# Designing a minibinder against a Clostridium TIM barrel protein

The surface our binder covers consists of an exposed β-strand, a nearby helix, and the loops and strands around them, with both hydrophobic and charged side chains. It belongs to a xylose isomerase-like TIM barrel domain-containing protein from Clostridium.

Target sequence: MVVKIIIVTSLGVTVYIENNSIIDTINYKPDDLKIIFDRNPKAELLLDIAHIDSYEHLKEIINIKYPKCLHIADKHFSAKHEHLPIGEGDLDFELIFSQHLSNLEGRIILEVIGDNAVITNSKDKILKAILSAK

Starting binder, 73 residues: MPAVTKRIIIERNKDGTFDLEIFDPEDADEPLEKFPSMTLEELERKLRALGLGDVVLDMMEAFPDADRYIVAA

In silico complex, binder last:
Amino acid sequence: MVVKIIIVTSLGVTVYIENNSIIDTINYKPDDLKIIFDRNPKAELLLDIAHIDSYEHLKEIINIKYPKCLHIADKHFSAKHEHLPIGEGDLDFELIFSQHLSNLEGRIILEVIGDNAVITNSKDKILKAILSAK
Amino acid sequence: MPAVTKRIIIERNKDGTFDLEIFDPEDADEPLEKFPSMTLEELERKLRALGLGDVVLDMMEAFPDADRYIVAA
Repeated sequence: MVVKIIIVTSLGVTVYIENNSIIDTINYKPDDLKIIFDRNPKAELLLDIAHIDSYEHLKEIINIKYPKCLHIADKHFSAKHEHLPIGEGDLDFELIFSQHLSNLEGRIILEVIGDNAVITNSKDKILKAILSAK
Repeated sequence: MPAVTKRIIIERNKDGTFDLEIFDPEDADEPLEKFPSMTLEELERKLRALGLGDVVLDMMEAFPDADRYIVAA
């Protein structure tokens, strides 16, 4: 009898799918993300909050796959693609963390471009929003 | 929680070959590795060696009109 031992192919690689902004042709539409995650249930969502166009869009995405990692920046809802310092756009982060991401236990990555003061200010606002959301 | 340590971009060329580039997620200007002008078979082997094969090849089948595919790992 020949025994072939197959070593686990999942050694150390988790694949993340990031939701794109409307300027990209793939990973933007919730229906497209659903196709990917239904066929690849081991893949994880890297949710970029600055790629949403509405809170309903956010809700549709996370109902398909709850994220284990976030990219966070601000945006105006009217912008197709934008990553602003926290507080300079339209996003209500207290609402996001209280109503949509209250169960998040993953990493949060701030994607704000700026000097240390801009980055620190954005970090403080996000931390405050998380704490206020409980 | 595992950190995302790589961004992988696959682009379809007009001649039907594929470019695969691997980036540090913090450095978008220069790839850590570049694999140009691969046939589909070469791309499949590379993706499977990276542990990306099932997901990326499925994305390519589902969305064949896309000029590029982007994943993180």

Nothing here is measured in a lab: the structures are computed, and each effect is judged from a prediction of the interface. Each step makes substitutions in the binder, always starting from the best design so far.

## Strand and helix contacts

Step 1 combines R7P and V55I. Binder R7, in strand 1, forms a salt bridge with target E18, and V55, in helix 2, rests against target V15 and N40. Predicted binding shows a loss relative to the starting design. The variant has no reliable placement on the target. Proline may disrupt the strand, or isoleucine may crowd the helix contact.

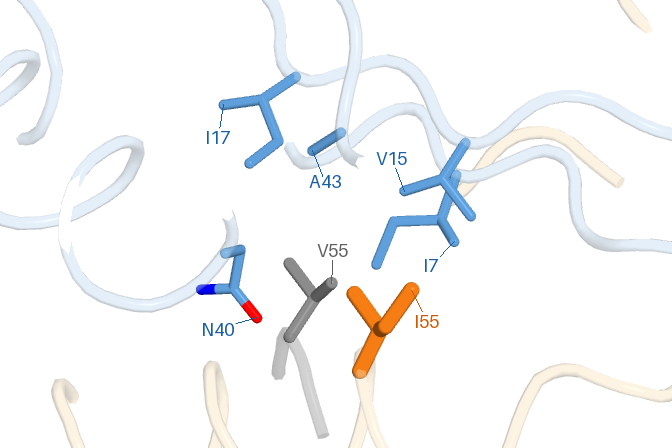
V55I is shown near target V15, I17 and N40, with the old side chain gray, the new one orange and target residues blue. Here and below, any dashes link polar atoms that lie close in one sampled model; a bond that most other predictions lack is treated as absent in the text.

Step 2 is A3P, in the binder's N-terminal loop, where alanine grazes target R107. This variant is predicted to bind about the same as the starting design, which we keep. Proline also just grazes R107. Binder A66 gains contact with target I26 while M1 leaves target G106, perhaps an even trade.

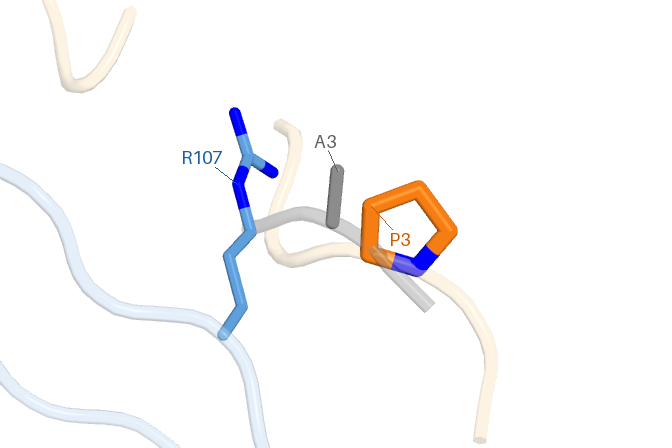
A3P is shown beside target R107.

Step 3 makes Y69I, V71L and A72L in strand 4. Binder Y69 brushes target I26, V71 lies against target V15, and A72 hydrogen bonds backbone to backbone with target Y16. The variant is a weaker predicted binder than the starting design. Its position on the target is uncertain, though changing so much of one strand could plausibly upset the backbone pairing.

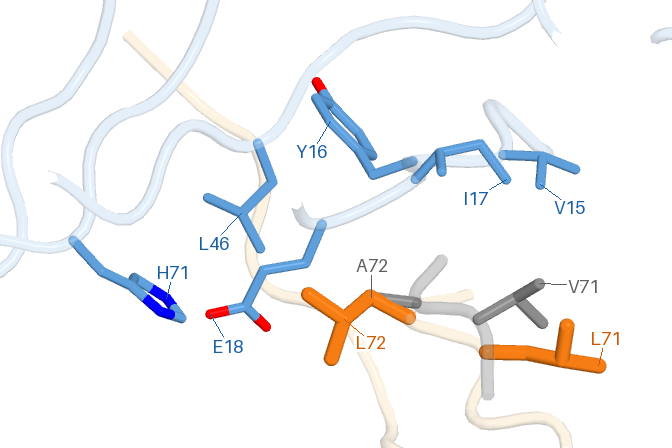
A72L and V71L are overlaid on the earlier pose, near target V15, Y16, L46 and H71.

Step 4 brings V4R, L50F and V55L. Binder V4 contacts target Y16, L50 in helix 1 skims target V13, and V55 meets target V15 and N40. Together they push predicted binding downward. No dependable pose emerges. All of the new side chains are larger, so crowding is possible, but we cannot say where.

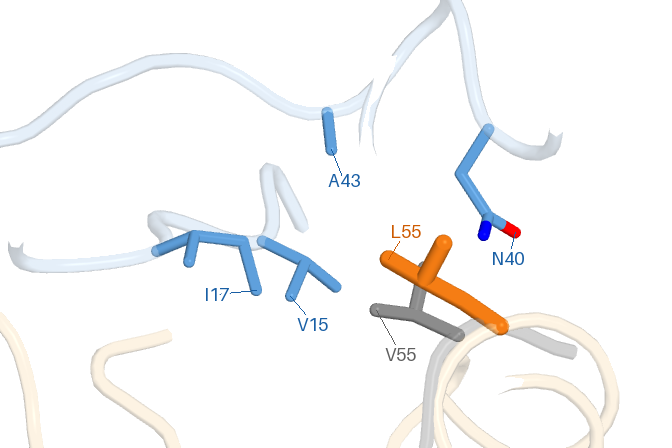
V55L is overlaid on the earlier pose, near target V15, I17, N40 and A43.

## The N-terminal loop and helix 2

Step 5 joins M1F, D58E and V71I. Binder M1 lies against target G106 and R107, and V71 against target V15. Binder D58 makes a salt bridge with target R39 and a hydrogen bond with N40. With these substitutions, the binder is expected to bind less tightly. The model cannot place it with confidence. Glutamate keeps the charge but reaches farther, which might spoil the polar geometry, although either other change could be responsible.

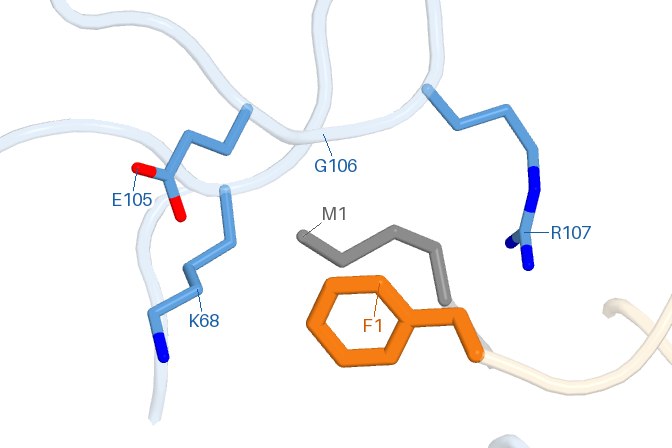
M1F is shown near target K68, E105, G106 and R107.

Step 6 makes P2Y, D58Y and A73L. Binder P2 and A73 lightly touch target Y16 and T14, respectively, while D58 engages target R39 and N40. The set is predicted to make a looser binder than the starting design. Again the pose is unresolved. Tyrosine cannot form aspartate's salt bridge, which is one possible cause.

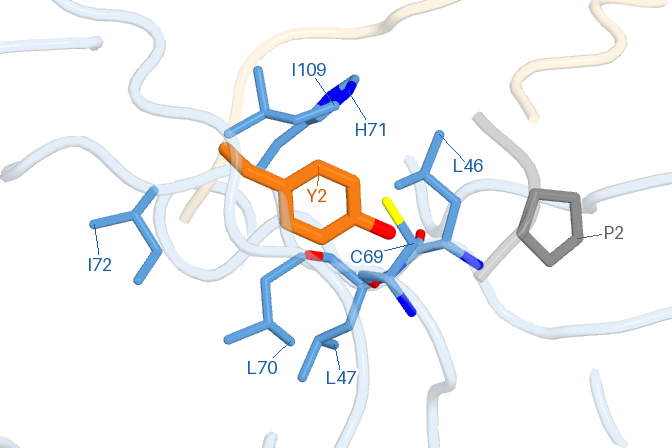
P2Y is overlaid on the earlier pose, near target L46, C69, H71 and I109.

Step 7 pairs A62G with F63L. Binder A62, in helix 2, grazes target I35, and F63, in the following loop, covers target I26, D32 and I36. The result is a loss in predicted binding, so the starting design still stands. No trustworthy complex is available to inspect. Glycine may loosen the helix, and leucine may cover the patch less well than a ring.

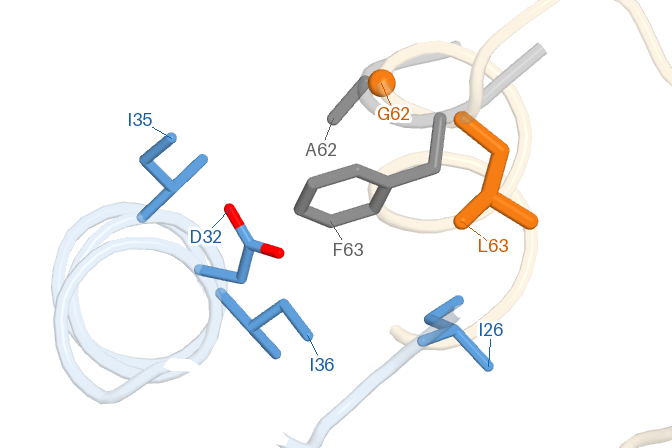
F63L and A62G are overlaid on the earlier pose, near target I26, D32, I35 and I36.

Step 8 is V4P alone, at a binder loop position resting on target Y16. It is predicted to bind far better than the starting design, and it becomes the best design so far. Proline keeps the Y16 contact, and the pose shifts. Binder P2 gains a backbone hydrogen bond to Y16, A3 settles against target R107, and M1 trades target G106 for T14. Proline restricts the backbone, so it plausibly holds the loop in a shape that suits this surface.

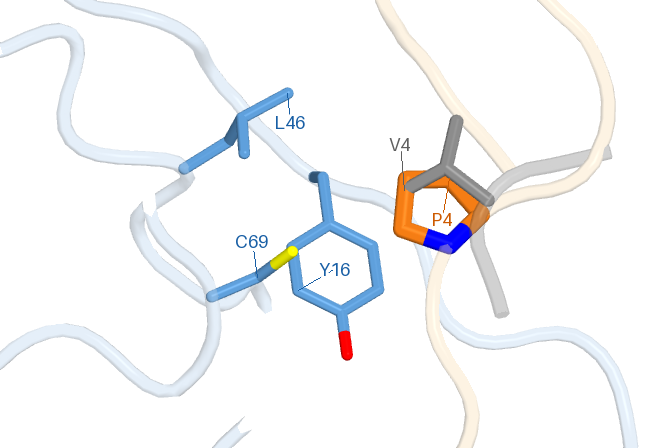
V4P is shown with target Y16, L46 and C69.

Step 9 combines V55A, R68H and I70Q. Binder V55 contacts target V15 and N40, R68 forms a salt bridge with target D24, and I70 brushes target N20 and N27. This variant is a much weaker predicted binder than the best design so far. A55 gives up the packing and makes a backbone hydrogen bond to N40, H68 offers D24 only a hydrogen bond, and Q70 makes glancing contacts. Binder M1 also leaves target T14. Lost packing and weaker charge pairing may both contribute.

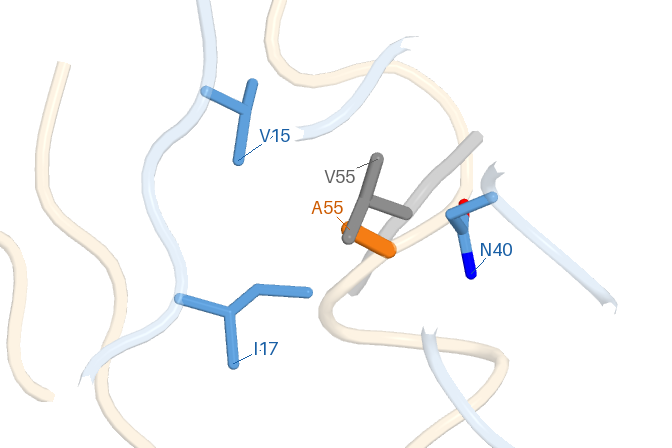
V55A is shown with target V15, I17 and N40.

Step 10 is D58W alone, replacing the binder aspartate that pairs with target R39 and hydrogen bonds to N40. It pushes predicted binding sharply downward. Tryptophan lies across target I35, I36 and R39, but the polar bonds are gone. Binder E61 also loses its salt bridge to R39, while M59 and F63 lose contact with target I36 and I35, respectively. The ring apparently displaces its neighbours, suggesting that this site suits a short, acidic side chain.

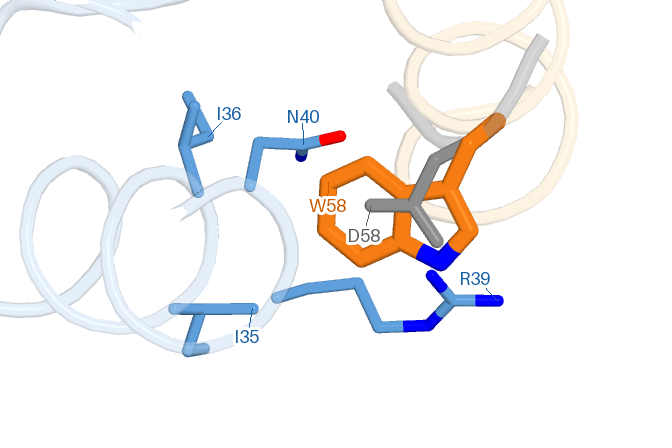
D58W is shown with target I35, I36, R39 and N40.

Step 11 makes G51F and A66V in binder loops. G51 skims target V13 and V15, and A66 skims target I26. With this pair, the binder is expected to bind much less tightly. The model finds no convincing placement. These positions may lack room, or the loop may need a backbone shape that only glycine adopts easily.

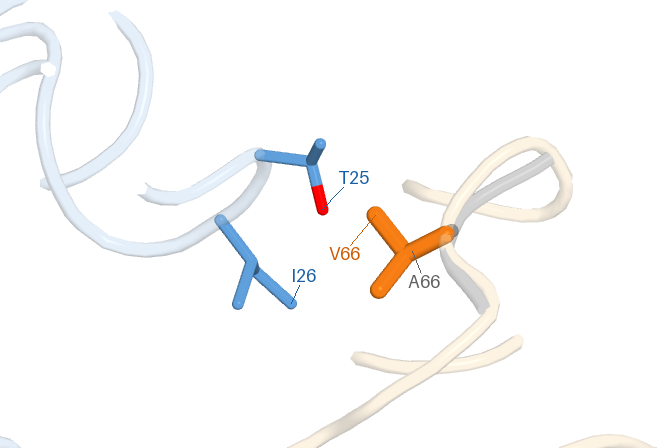
A66V is overlaid on the earlier pose, beside target T25 and I26.

Step 12 pairs M1W with L52M. Binder M1 now contacts target T14, E44 and K68, while L52, in helix 2, grazes target V13 and V15. The pair is predicted to make a far looser binder than the best design so far, still the V4P variant. W1 retains only K68, and M52 presses against V15. Binder P4, R7 and E26 gain contacts, but M59 leaves target I17, V71 leaves target V15, and E61 loses its salt bridge to target R39. The lost contacts may matter more than the new ones.

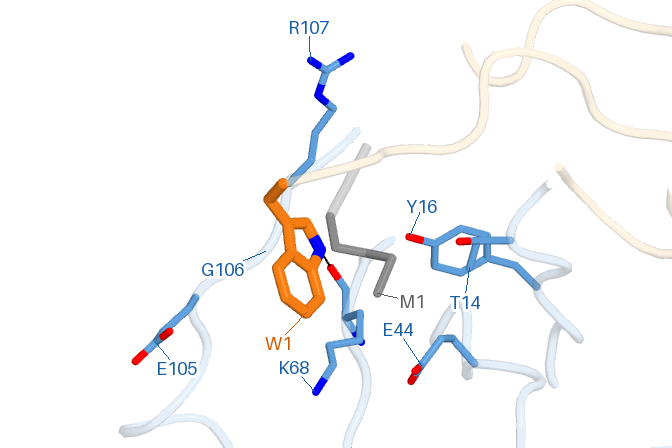
M1W is shown near target T14, Y16, E44 and K68.

## Strand 4 and its surroundings

Step 13 makes M1S and A72Y. Binder M1 contacts target T14, E44 and K68, and A72 pairs with the backbone of target Y16. Predicted binding shows a gain over the best design so far, and both substitutions carry forward. S1 makes no lasting contact. Y72 keeps the backbone pairing, hydrogen bonds to target E18, and packs against target E18, L46 and H71. Binder V55 gains target I17 as M59 loses it, and R7 loses its salt bridges to target E18 and E111. Tyrosine's ring and hydroxyl plausibly suit this mixed surface, though serine's share is unknown.

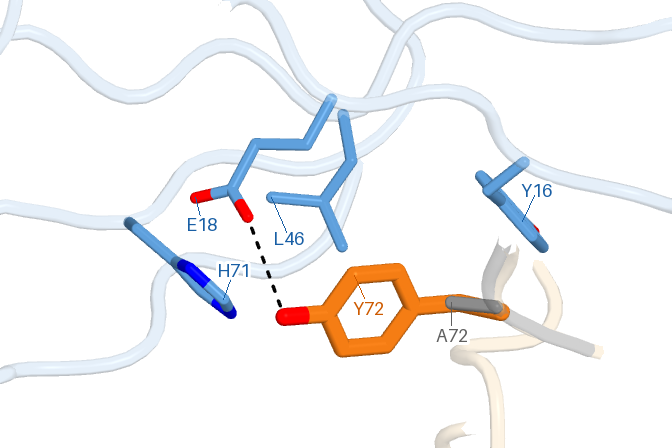
A72Y is shown with target Y16, E18, L46 and H71.

Step 14 combines P4V and Y72V. Binder P4 rests on target Y16, and Y72 reaches target Y16, E18, L46 and H71. Relative to the best design so far, this variant is predicted to bind worse. V4 has no steady partner, and binder P2 and A3 lose their holds on target Y16 and R107. V72 keeps the backbone pairing and touches Y16 and L46, but misses E18 and H71. Salt bridges return at binder R7 and R68, apparently without compensating. The loop's response fits the role inferred for proline in step 8.

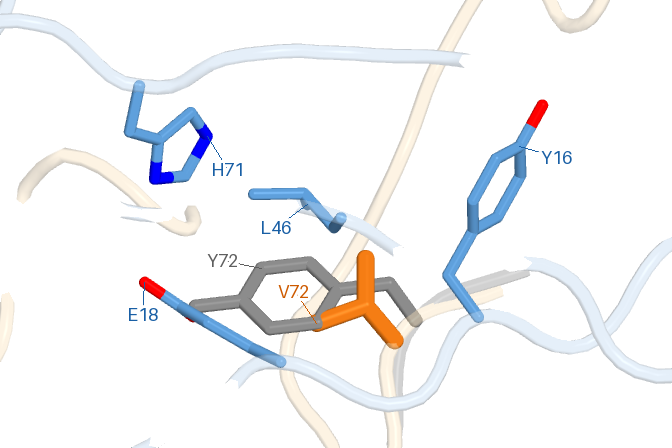
Y72V is shown with target Y16, E18, L46 and H71.

Step 15 makes A3P and I70K. Binder A3 lies against target R107, while I70 has no consistent target contact. The variant is a stronger predicted binder than the best design so far, and we keep both changes. P3 stays on R107, and K70 forms a salt bridge with target E18. Binder M59 gains target I17 and I26, and F63 gains target I35. The new charge pair is an attractive explanation, since A3P was neutral in step 2, but that test preceded V4P and does not separate the two here.

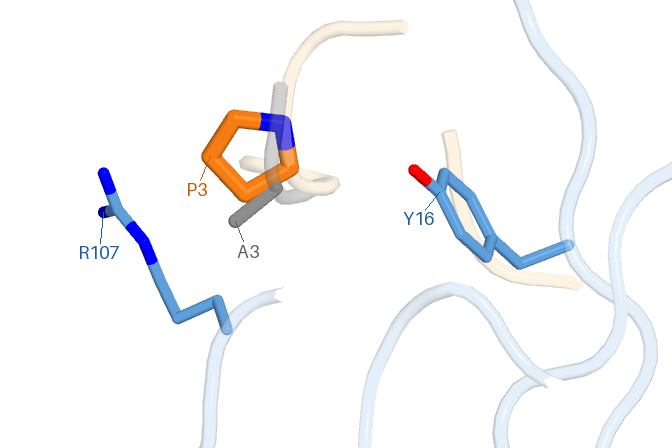
A3P is shown with target Y16 and R107.

Step 16 brings A28H, L52V and A62V. Binder A28, in a loop, has no regular partner, L52 contacts target V15, and A62 grazes target I35, I36 and R39. Together they push predicted binding upward, and all are retained. H28 only brushes target E111, V52 stays on V15, and V62 packs against R39. Binder D58 regains its salt bridge with R39, while F63 leaves I35. Valine at 62 may help position the arginine, but no substitution here is tested alone.

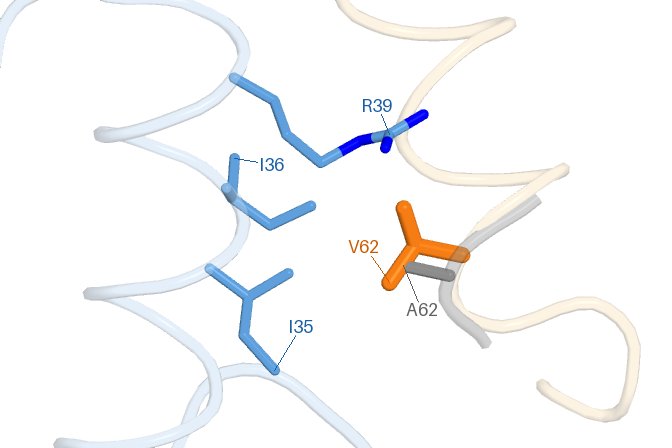
A62V is shown with target I35, I36 and R39.

## The whole interface

The step 16 design is the best overall, with a confidently modelled interface and far better predicted binding than the start. It carries M1S, A3P, V4P, A28H, L52V, A62V, I70K and A72Y.

Final binder: SPPPTKRIIIERNKDGTFDLEIFDPEDHDEPLEKFPSMTLEELERKLRALGVGDVVLDMMEVFPDADRYKVYA

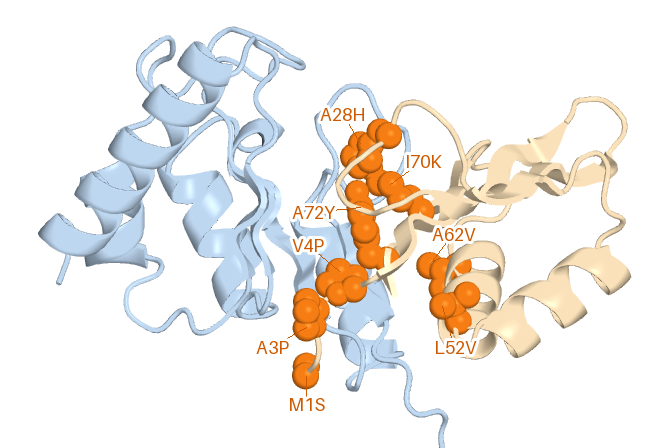
The final complex is shown with the target pale blue, the binder pale orange, and side chains that differ from the start as orange spheres.

What does this target want? Around target Y16, the predictions favor a rigid loop with proline at binder position 4, the clearest gain from a single substitution. They also favor backbone pairing with Y16 through position 72, where tyrosine reaches target E18, L46 and H71, and a positive side chain at 70 facing E18. Both of those side chains arrive alongside other changes, so the evidence is less direct.

Against target V15 and I17, the favored design uses compact valines at binder positions 52, 55 and 71. Binder M59 and F63 supply hydrophobic cover for the patch around target I26 and I36. Target R39 and N40 appear to want aspartate at binder position 58, with valine at 62 beside the arginine.

The predictions most clearly disfavor replacing binder D58 with tryptophan. More tentatively, because these changes come in groups, they argue against resizing V55, putting aromatic bulk at position 1, and enlarging G51 and A66. Whether any of these designs really binds remains untested.